The target is the Tox-REase-5 domain-containing protein from Mycobacterium.

Target sequence: MSERAAQYQTQITGHPARTEAYRVDGVDFDGFKDGALIEVKSYYSNLIENGQWKWFFSKQQNLIDQAKNQVRVAKGTPVRWVFAEAETMALMKKMFDDAGLEGMIGYVVVPPQ

Starting minibinder: MSPAQRRRIERVLAAVAAISPSLARRARRMLLDVAAAGDATPRPPKIVDGDRVEIPVRNPMGGRVQRRTLVLRPTPAELEEAVRNLGLR

Predicted starting complex, target first:
């Protein structure tokens, strides 16, 4: 994790990056706030071109699996994904909606400080 | 937060503080976040694999019963505190 990504995760969670997790039935979340389980995604725009993943980015299914597992274990607890970049949020939301997760994740863009 | 819940949280935090006071301050914030969301019952902390503290929590929010755990991995400074505290025993 880059220093910039760690700083953003700390901004959103309030704790040093990689020093805490909220685990639910073996699935980790970055935080828990206002009754929602929080996932933080910082800087993916260098992997995106014209609203599409660049050809060398190969972790699309890993992201989908993460989102599916988090929704599965949450069992009605709100799941909120917080993004540094609107472009990243839009692409991941489309990818997750296409994978059957429409309406199951809250998406929020919070600019880096 | 109920008085009973506060007492349970303080007992857990005292156990963490015996290892590292700084780690306990971070754990306090996590437990307070969970308690604000509902009736959270923390259980005694445990050290796992020598590299993290886990605090089991029952019913942390939403009224659904699930196995939830707060996972804390010490920072380098917190590890130094732990070494000092254990070395004094």
């Amino acid at each position: 994790m880059s220093e910039r990504a760690a700083q953003y995760q700390t901004q959103i969670t309030g704790h040093p990056a990689r020093t805490e997790a909220y685990r639910v039935d073996g699935v980790d979340f970055d935080g828990f706030k206002d009754g929602a389980l929080i996932e933080v995604k910082s800087y993916y725009s260098n992997l995106i071109e014209n609203g599409q993943w660049k050809w060398f980015f190969s972790k699309q299914q890993n992201l989908i699996d993460q989102a599916k597992n988090q929704v599965r274990v949450a069992k009605g607890t709100p799941v909120r994904w917080v993004f540094a970049e609107a472009e990243t949020m839009a692409l991941m939301k489309k990818m997750f909606d296409d994978a059957g997760l429409e309406g199951m994740i809250g998406y929020v863009v919070v600019p880096p400080q | 937060m109920s008085p009973a819940q506060r007492r349970r949280i303080e007992r857990v935090l005292a156990a963490v503080a015996a290892i590292s006071p700084s780690l306990a301050r971070r754990a306090r914030r996590m437990l307070l976040d969970v308690a604000a969301a509902g009736d959270a019952t923390p259980r005694p902390p445990k050290i796992v694999d020598g590299d993290r503290v886990e605090i089991p929590v029952r019913n942390p929010m939403g009224g659904r019963v699930q196995r939830r755990t707060l996972v804390l991995r010490p920072t380098p400074a917190e590890l130094e505190e732990a070494v000092r505290n254990l070395g004094l025993r």

All structures and outcomes here are computed predictions, and none has been checked by experiment.

## Candidate 1: position 54

Problem: Would E54W be a step backward for this binder?

Solution: Yes, predicted binding worsens sharply. The binder's Glu54, on strand 2, forms a salt bridge with target Arg23. With tryptophan, no reliable complex emerges, perhaps because a bulky, uncharged ring suits this polar spot poorly.

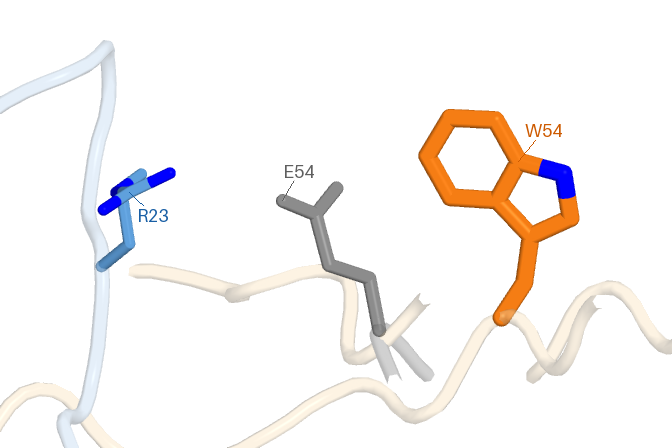
E54W laid onto the earlier pose near target Arg23, with the old side chain gray, the new one orange and the target blue. Throughout, dashed lines are the polar contacts of just the one model drawn; the text counts only contacts that most of the models share.

## Candidate 2: position 73

Problem: Is R73E bad news for binding?

Solution: Yes, predicted binding suffers badly. Glutamate on strand 3 keeps the backbone hydrogen bond and packing with target Thr19 and removes a positive charge near target Arg23. Binder Arg29 even gains a salt bridge to target Glu20. These contacts do not explain the loss.

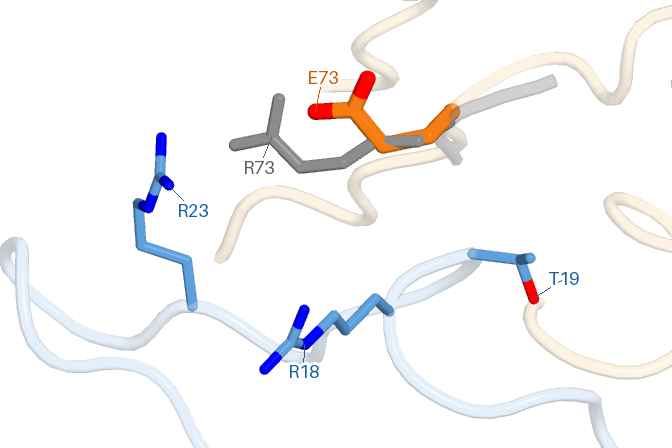
R73E beside target Arg18, Thr19 and Arg23.

## Candidate 3: positions 34, 68 and 72

Problem: How would V34T+R68F+L72S change the interaction with the target?

Solution: It is predicted to weaken it greatly. Originally, binder Val34 rests on target Tyr22 and Phe32, binder Arg68 contacts target Val24 and Thr77, and binder Leu72 grazes target Thr19. The candidate cannot be placed with confidence, and no single replacement can be blamed.

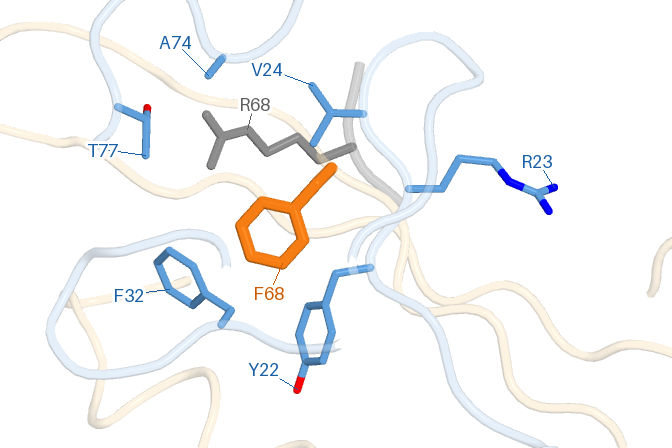
R68F among target Tyr22, Val24, Phe32 and Thr77.

## Candidate 4: proline at 70

Problem: Would L70P set the binder back?

Solution: Yes, modelled binding falls steeply. Binder Leu70 lies against target Tyr22, midway along strand 3, which pairs with a target strand. Proline leaves no dependable pose, plausibly because it restricts the backbone and lacks the amide hydrogen that sheets use.

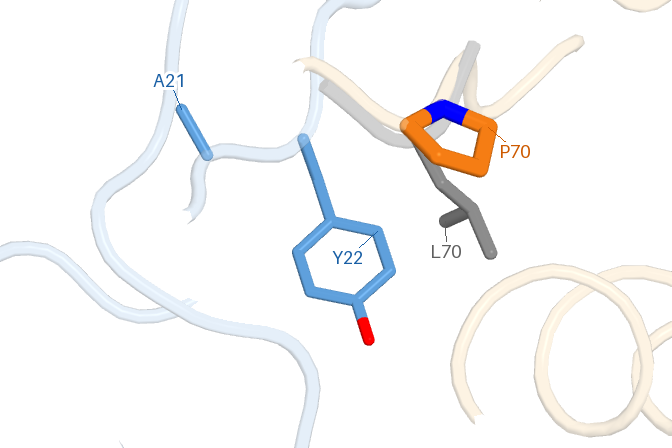
L70P beside target Ala21 and Tyr22.

## Candidate 5: phenylalanine at 70

Problem: Does L70F spell trouble for binding?

Solution: Yes, serious trouble, according to the prediction. Phenylalanine is hydrophobic like leucine, yet no convincing complex forms. The space beside target Tyr22 may accept a branched chain more readily than a rigid ring.

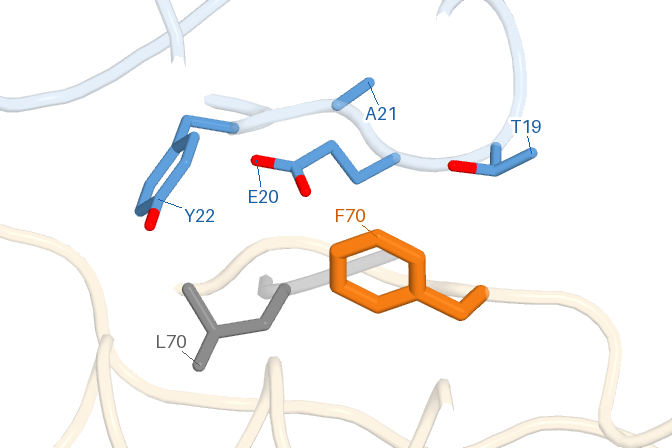
L70F laid onto the earlier pose near target Glu20, Ala21 and Tyr22.

## Candidate 6: position 69

Problem: What would T69Q do to the interaction?

Solution: Likely nothing, as predicted binding stays level. Both residues hydrogen-bond to target Arg23 backbone to backbone, which probably makes the side chain less important. The starting design remains the running best.

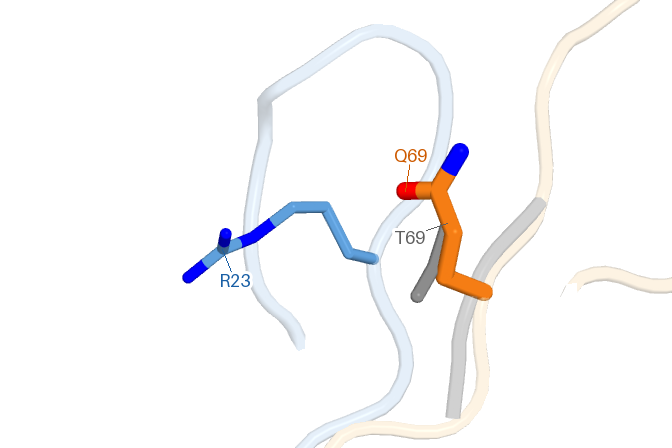
T69Q beside target Arg23.

## Candidate 7: positions 30, 52 and 66

Problem: Would M30L+R52Q+Q66E be a step backward?

Solution: Yes, predicted binding worsens. Binder Met30, on helix 2, presses against target Glu20 and Tyr22, whereas leucine only brushes Glu20. R52Q removes a like charge near target Arg23, and Q66E trades a hydrogen bond to the target's Val73 backbone for packing on its Lys75. Binder Leu72 gains contact with target Glu20, while binder Arg29 leaves target His15. Lost helix packing may contribute, but the replacements are not tested separately.

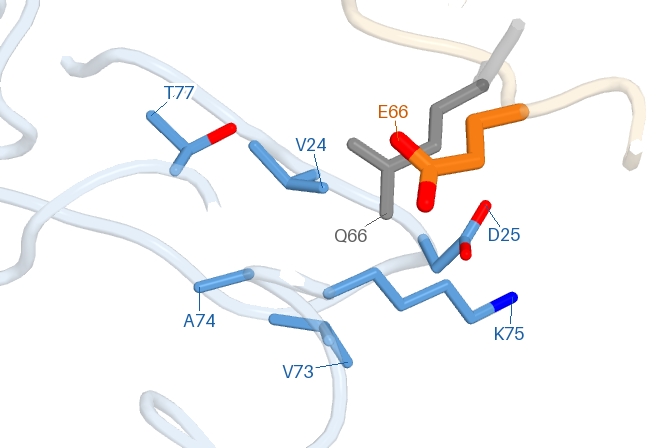
Q66E near target Val73, Ala74 and Lys75.

## Candidate 8: positions 26, 66 and 72

Problem: Is R26S+Q66Y+L72R bad news for binding?

Solution: Yes, computed binding suffers heavily. In the running best, binder Arg26 leans on target Pro16 and hydrogen-bonds to target Thr19, which binder Leu72 skims. Binder Gln66 bonds to the backbone of target Val73. Serine may be too short to stand in for arginine, but with three replacements and no trustworthy pose, the cause stays open.

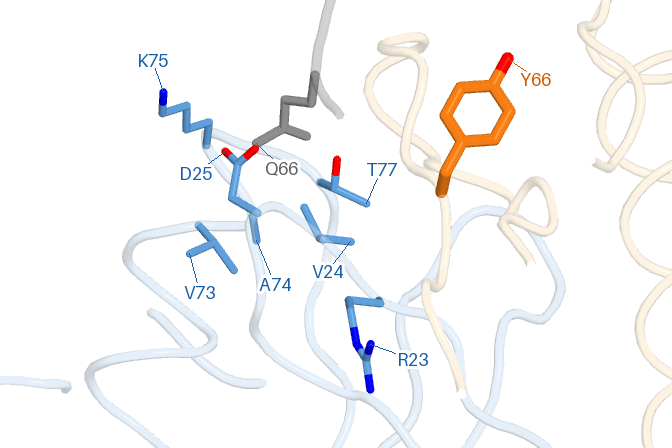
Q66Y laid onto the earlier pose near target Val24, Val73 and Lys75.

## Candidate 9: alanine at 71

Problem: How would V71A affect the interaction?

Solution: It is expected to weaken it severely. Binder Val71 pairs its backbone with target Ala21 and nestles against target Ala21 and Arg23. Alanine gives no reliable pose, suggesting that valine's packing or its preference for strands matters.

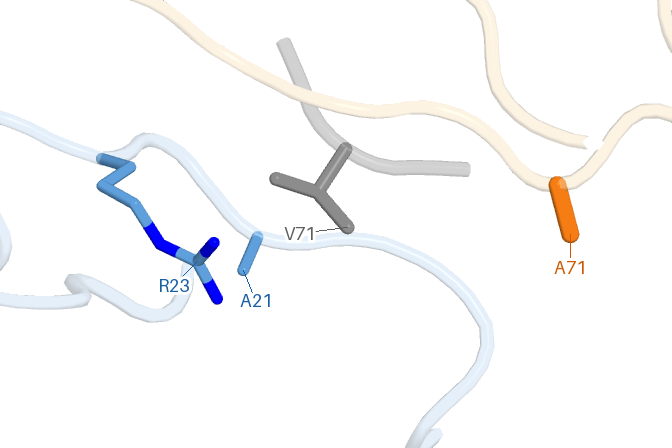
V71A laid onto the earlier pose beside target Ala21 and Arg23.

## Candidate 10: position 67

Problem: Would R67D set the binder back?

Solution: No, it is a predicted step forward. Binder Arg67 shares a backbone hydrogen bond with target Asp25, while aspartate only grazes target Val24 and Asp25. The contacts do not account for the gain. R67D enters the running best.

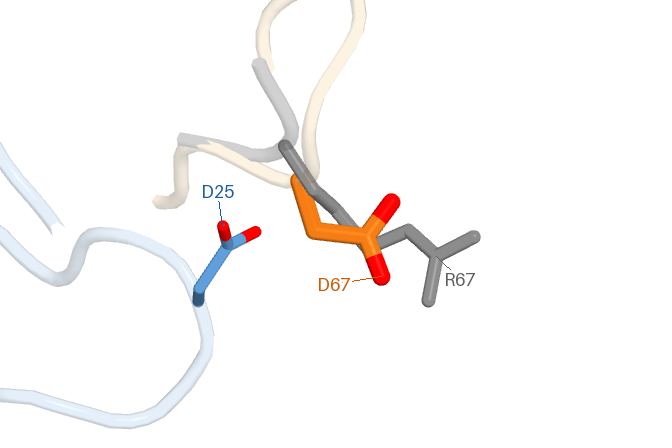
R67D beside target Asp25.

## Candidate 11: tyrosine at 71

Problem: Does V71Y spell trouble for binding?

Solution: Yes, predicted binding drops sharply. Valine's fit against target Ala21 and Arg23 gives way to an uncertain pose. A large ring may crowd the paired strands.

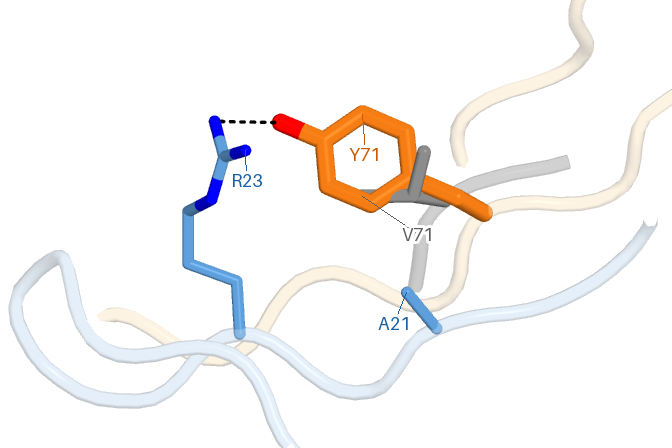
V71Y beside target Ala21 and Arg23.

## Candidate 12: positions 30, 66 and 71

Problem: What would M30K+Q66F+V71W do to the interaction?

Solution: It is predicted to weaken it greatly. In the running best, binder Met30 touches target Glu20 and Tyr22, binder Gln66 now meets target Val24, and binder Val71 sits on target Ala21 and Arg23. No credible complex remains. Tryptophan may crowd the strands, as suspected for tyrosine, though the other replacements could also contribute.

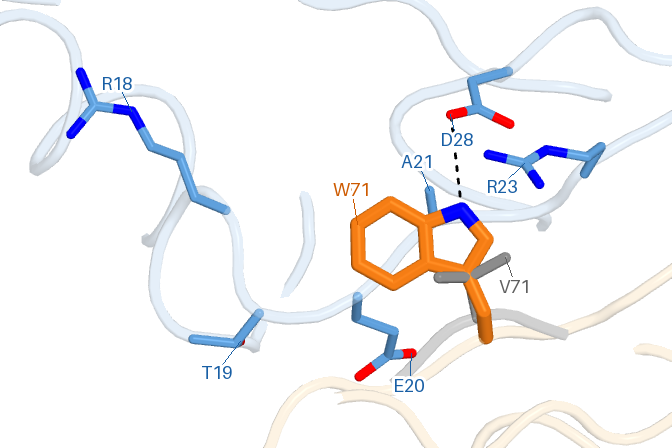
V71W near target Thr19, Ala21 and Arg23.

## Candidate 13: position 68

Problem: Would R68M be a step backward?

Solution: No, it is a large step forward in predicted binding. In the running best, binder Arg68 packs only against target Val24. Methionine reaches target Tyr22, Val24 and Phe32, and its flexible, uncharged chain probably suits this hydrophobic patch better. R68M joins R67D in the running best.

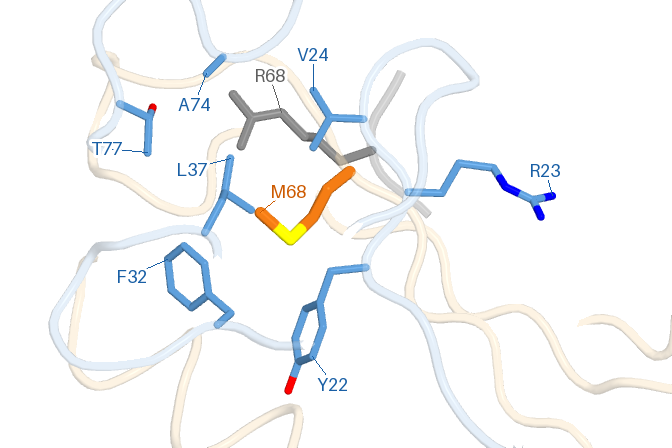
R68M among target Tyr22, Val24, Phe32 and Leu37.

## Candidate 14: position 3

Problem: Is P3A bad news for binding?

Solution: No, the prediction is neutral. Neither proline nor alanine at this helix 1 position makes lasting contact with the target. The replacement is not kept.

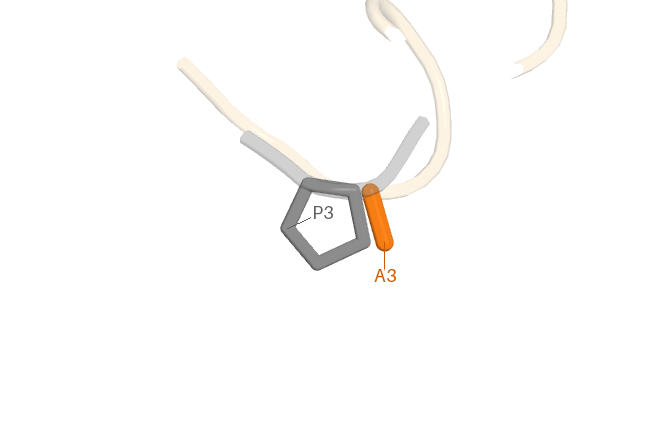
P3A, with no target residue close enough to draw.

## Candidate 15: positions 34, 37 and 71

Problem: How would V34L+A37Q+V71I change the interaction?

Solution: It is predicted to strengthen it. On helix 2, V34L keeps contact with target Phe32 but gives up target Tyr22, while A37Q retains Phe32 and adds target Gly35. V71I preserves the contacts with target Ala21 and Arg23, plausibly because isoleucine branches near the backbone as valine does.

Elsewhere, binder Arg29 gains packing on target His15, and binder Val65 on target Val24 and Ala74. Binder Glu54 loses its salt bridge to target Arg23, and binder Arg26 and Gln66 lose their hydrogen bonds to the target backbone. No replacement can take sole credit, and all three enter the running best.

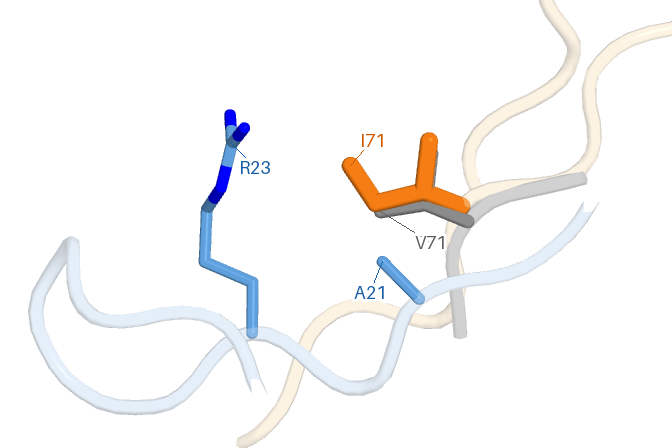
V71I beside target Ala21 and Arg23.

## Candidate 16: leucine at 73

Problem: Would R73L set the binder back?

Solution: No, predicted binding more or less stands still. Leucine keeps the backbone bond and packing with target Thr19, and binder Arg26 regains its bond to that residue's backbone. Removing the like charge near target Arg23 brings no clear benefit, so the running best keeps arginine.

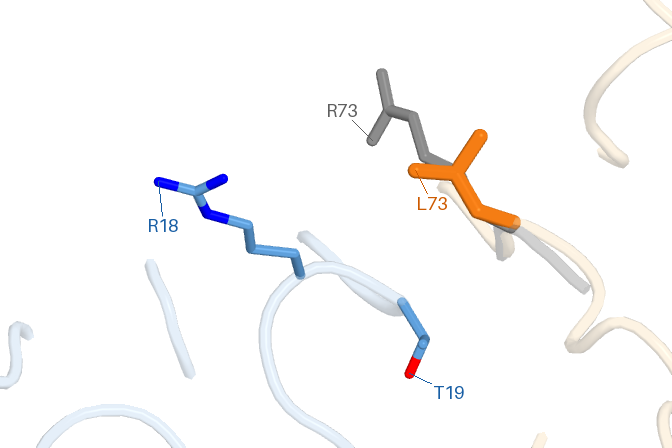
R73L beside target Arg18 and Thr19.

## Candidate 17: position 33

Problem: Does D33N spell trouble for binding?

Solution: No, computed binding is about the same. Either residue merely brushes target Phe32. Binder Arg29 trades its backbone bond to target Gly14 and packing on target His15 for a salt bridge with target Glu20, and binder Arg26 regains its bond to the backbone of target Thr19. The replacement is not kept.

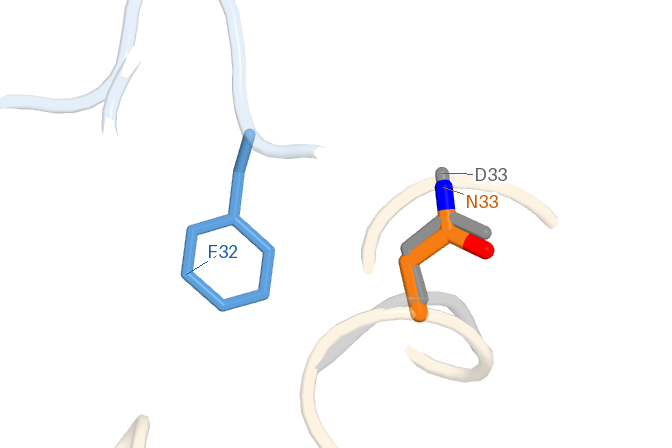
D33N beside target Phe32.

## What the target wants

The best design carries V34L+A37Q+R67D+R68M+V71I. It has a confidently modelled interface and is predicted to bind far better than the start.

Final sequence: MSPAQRRRIERVLAAVAAISPSLARRARRMLLDLAAQGDATPRPPKIVDGDRVEIPVRNPMGGRVQDMTLILRPTPAELEEAVRNLGLR

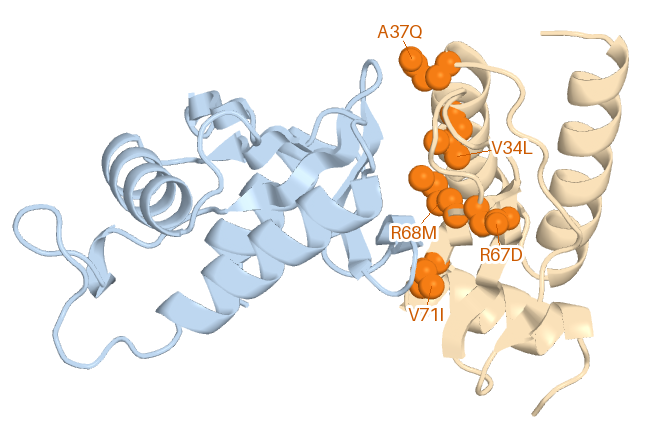
The final complex, with the target pale blue, the binder pale orange and side chains that differ from the start as orange spheres.

The predictions favor a binder strand whose positions 69, 71 and 73 pair with the backbone of target Arg23, Ala21 and Thr19. Along it, they prefer leucine at 70, valine or isoleucine at 71, and especially methionine at 68, facing the hydrophobic patch around target Tyr22 and Val24. Aspartate at 67 helps for unclear reasons.

Around that strand, binder Met30 covers target Tyr22, and binder Leu34, Gln37 and Met61 gather on target Phe32. Binder Arg26 and Arg29 supply polar contacts to target Gly14, His15, Thr19 and Glu20.

The predictions tolerate glutamine at binder position 69 and leucine at 73. They argue against proline or phenylalanine at 70, alanine or large rings at 71, tryptophan at 54 and glutamate at 73.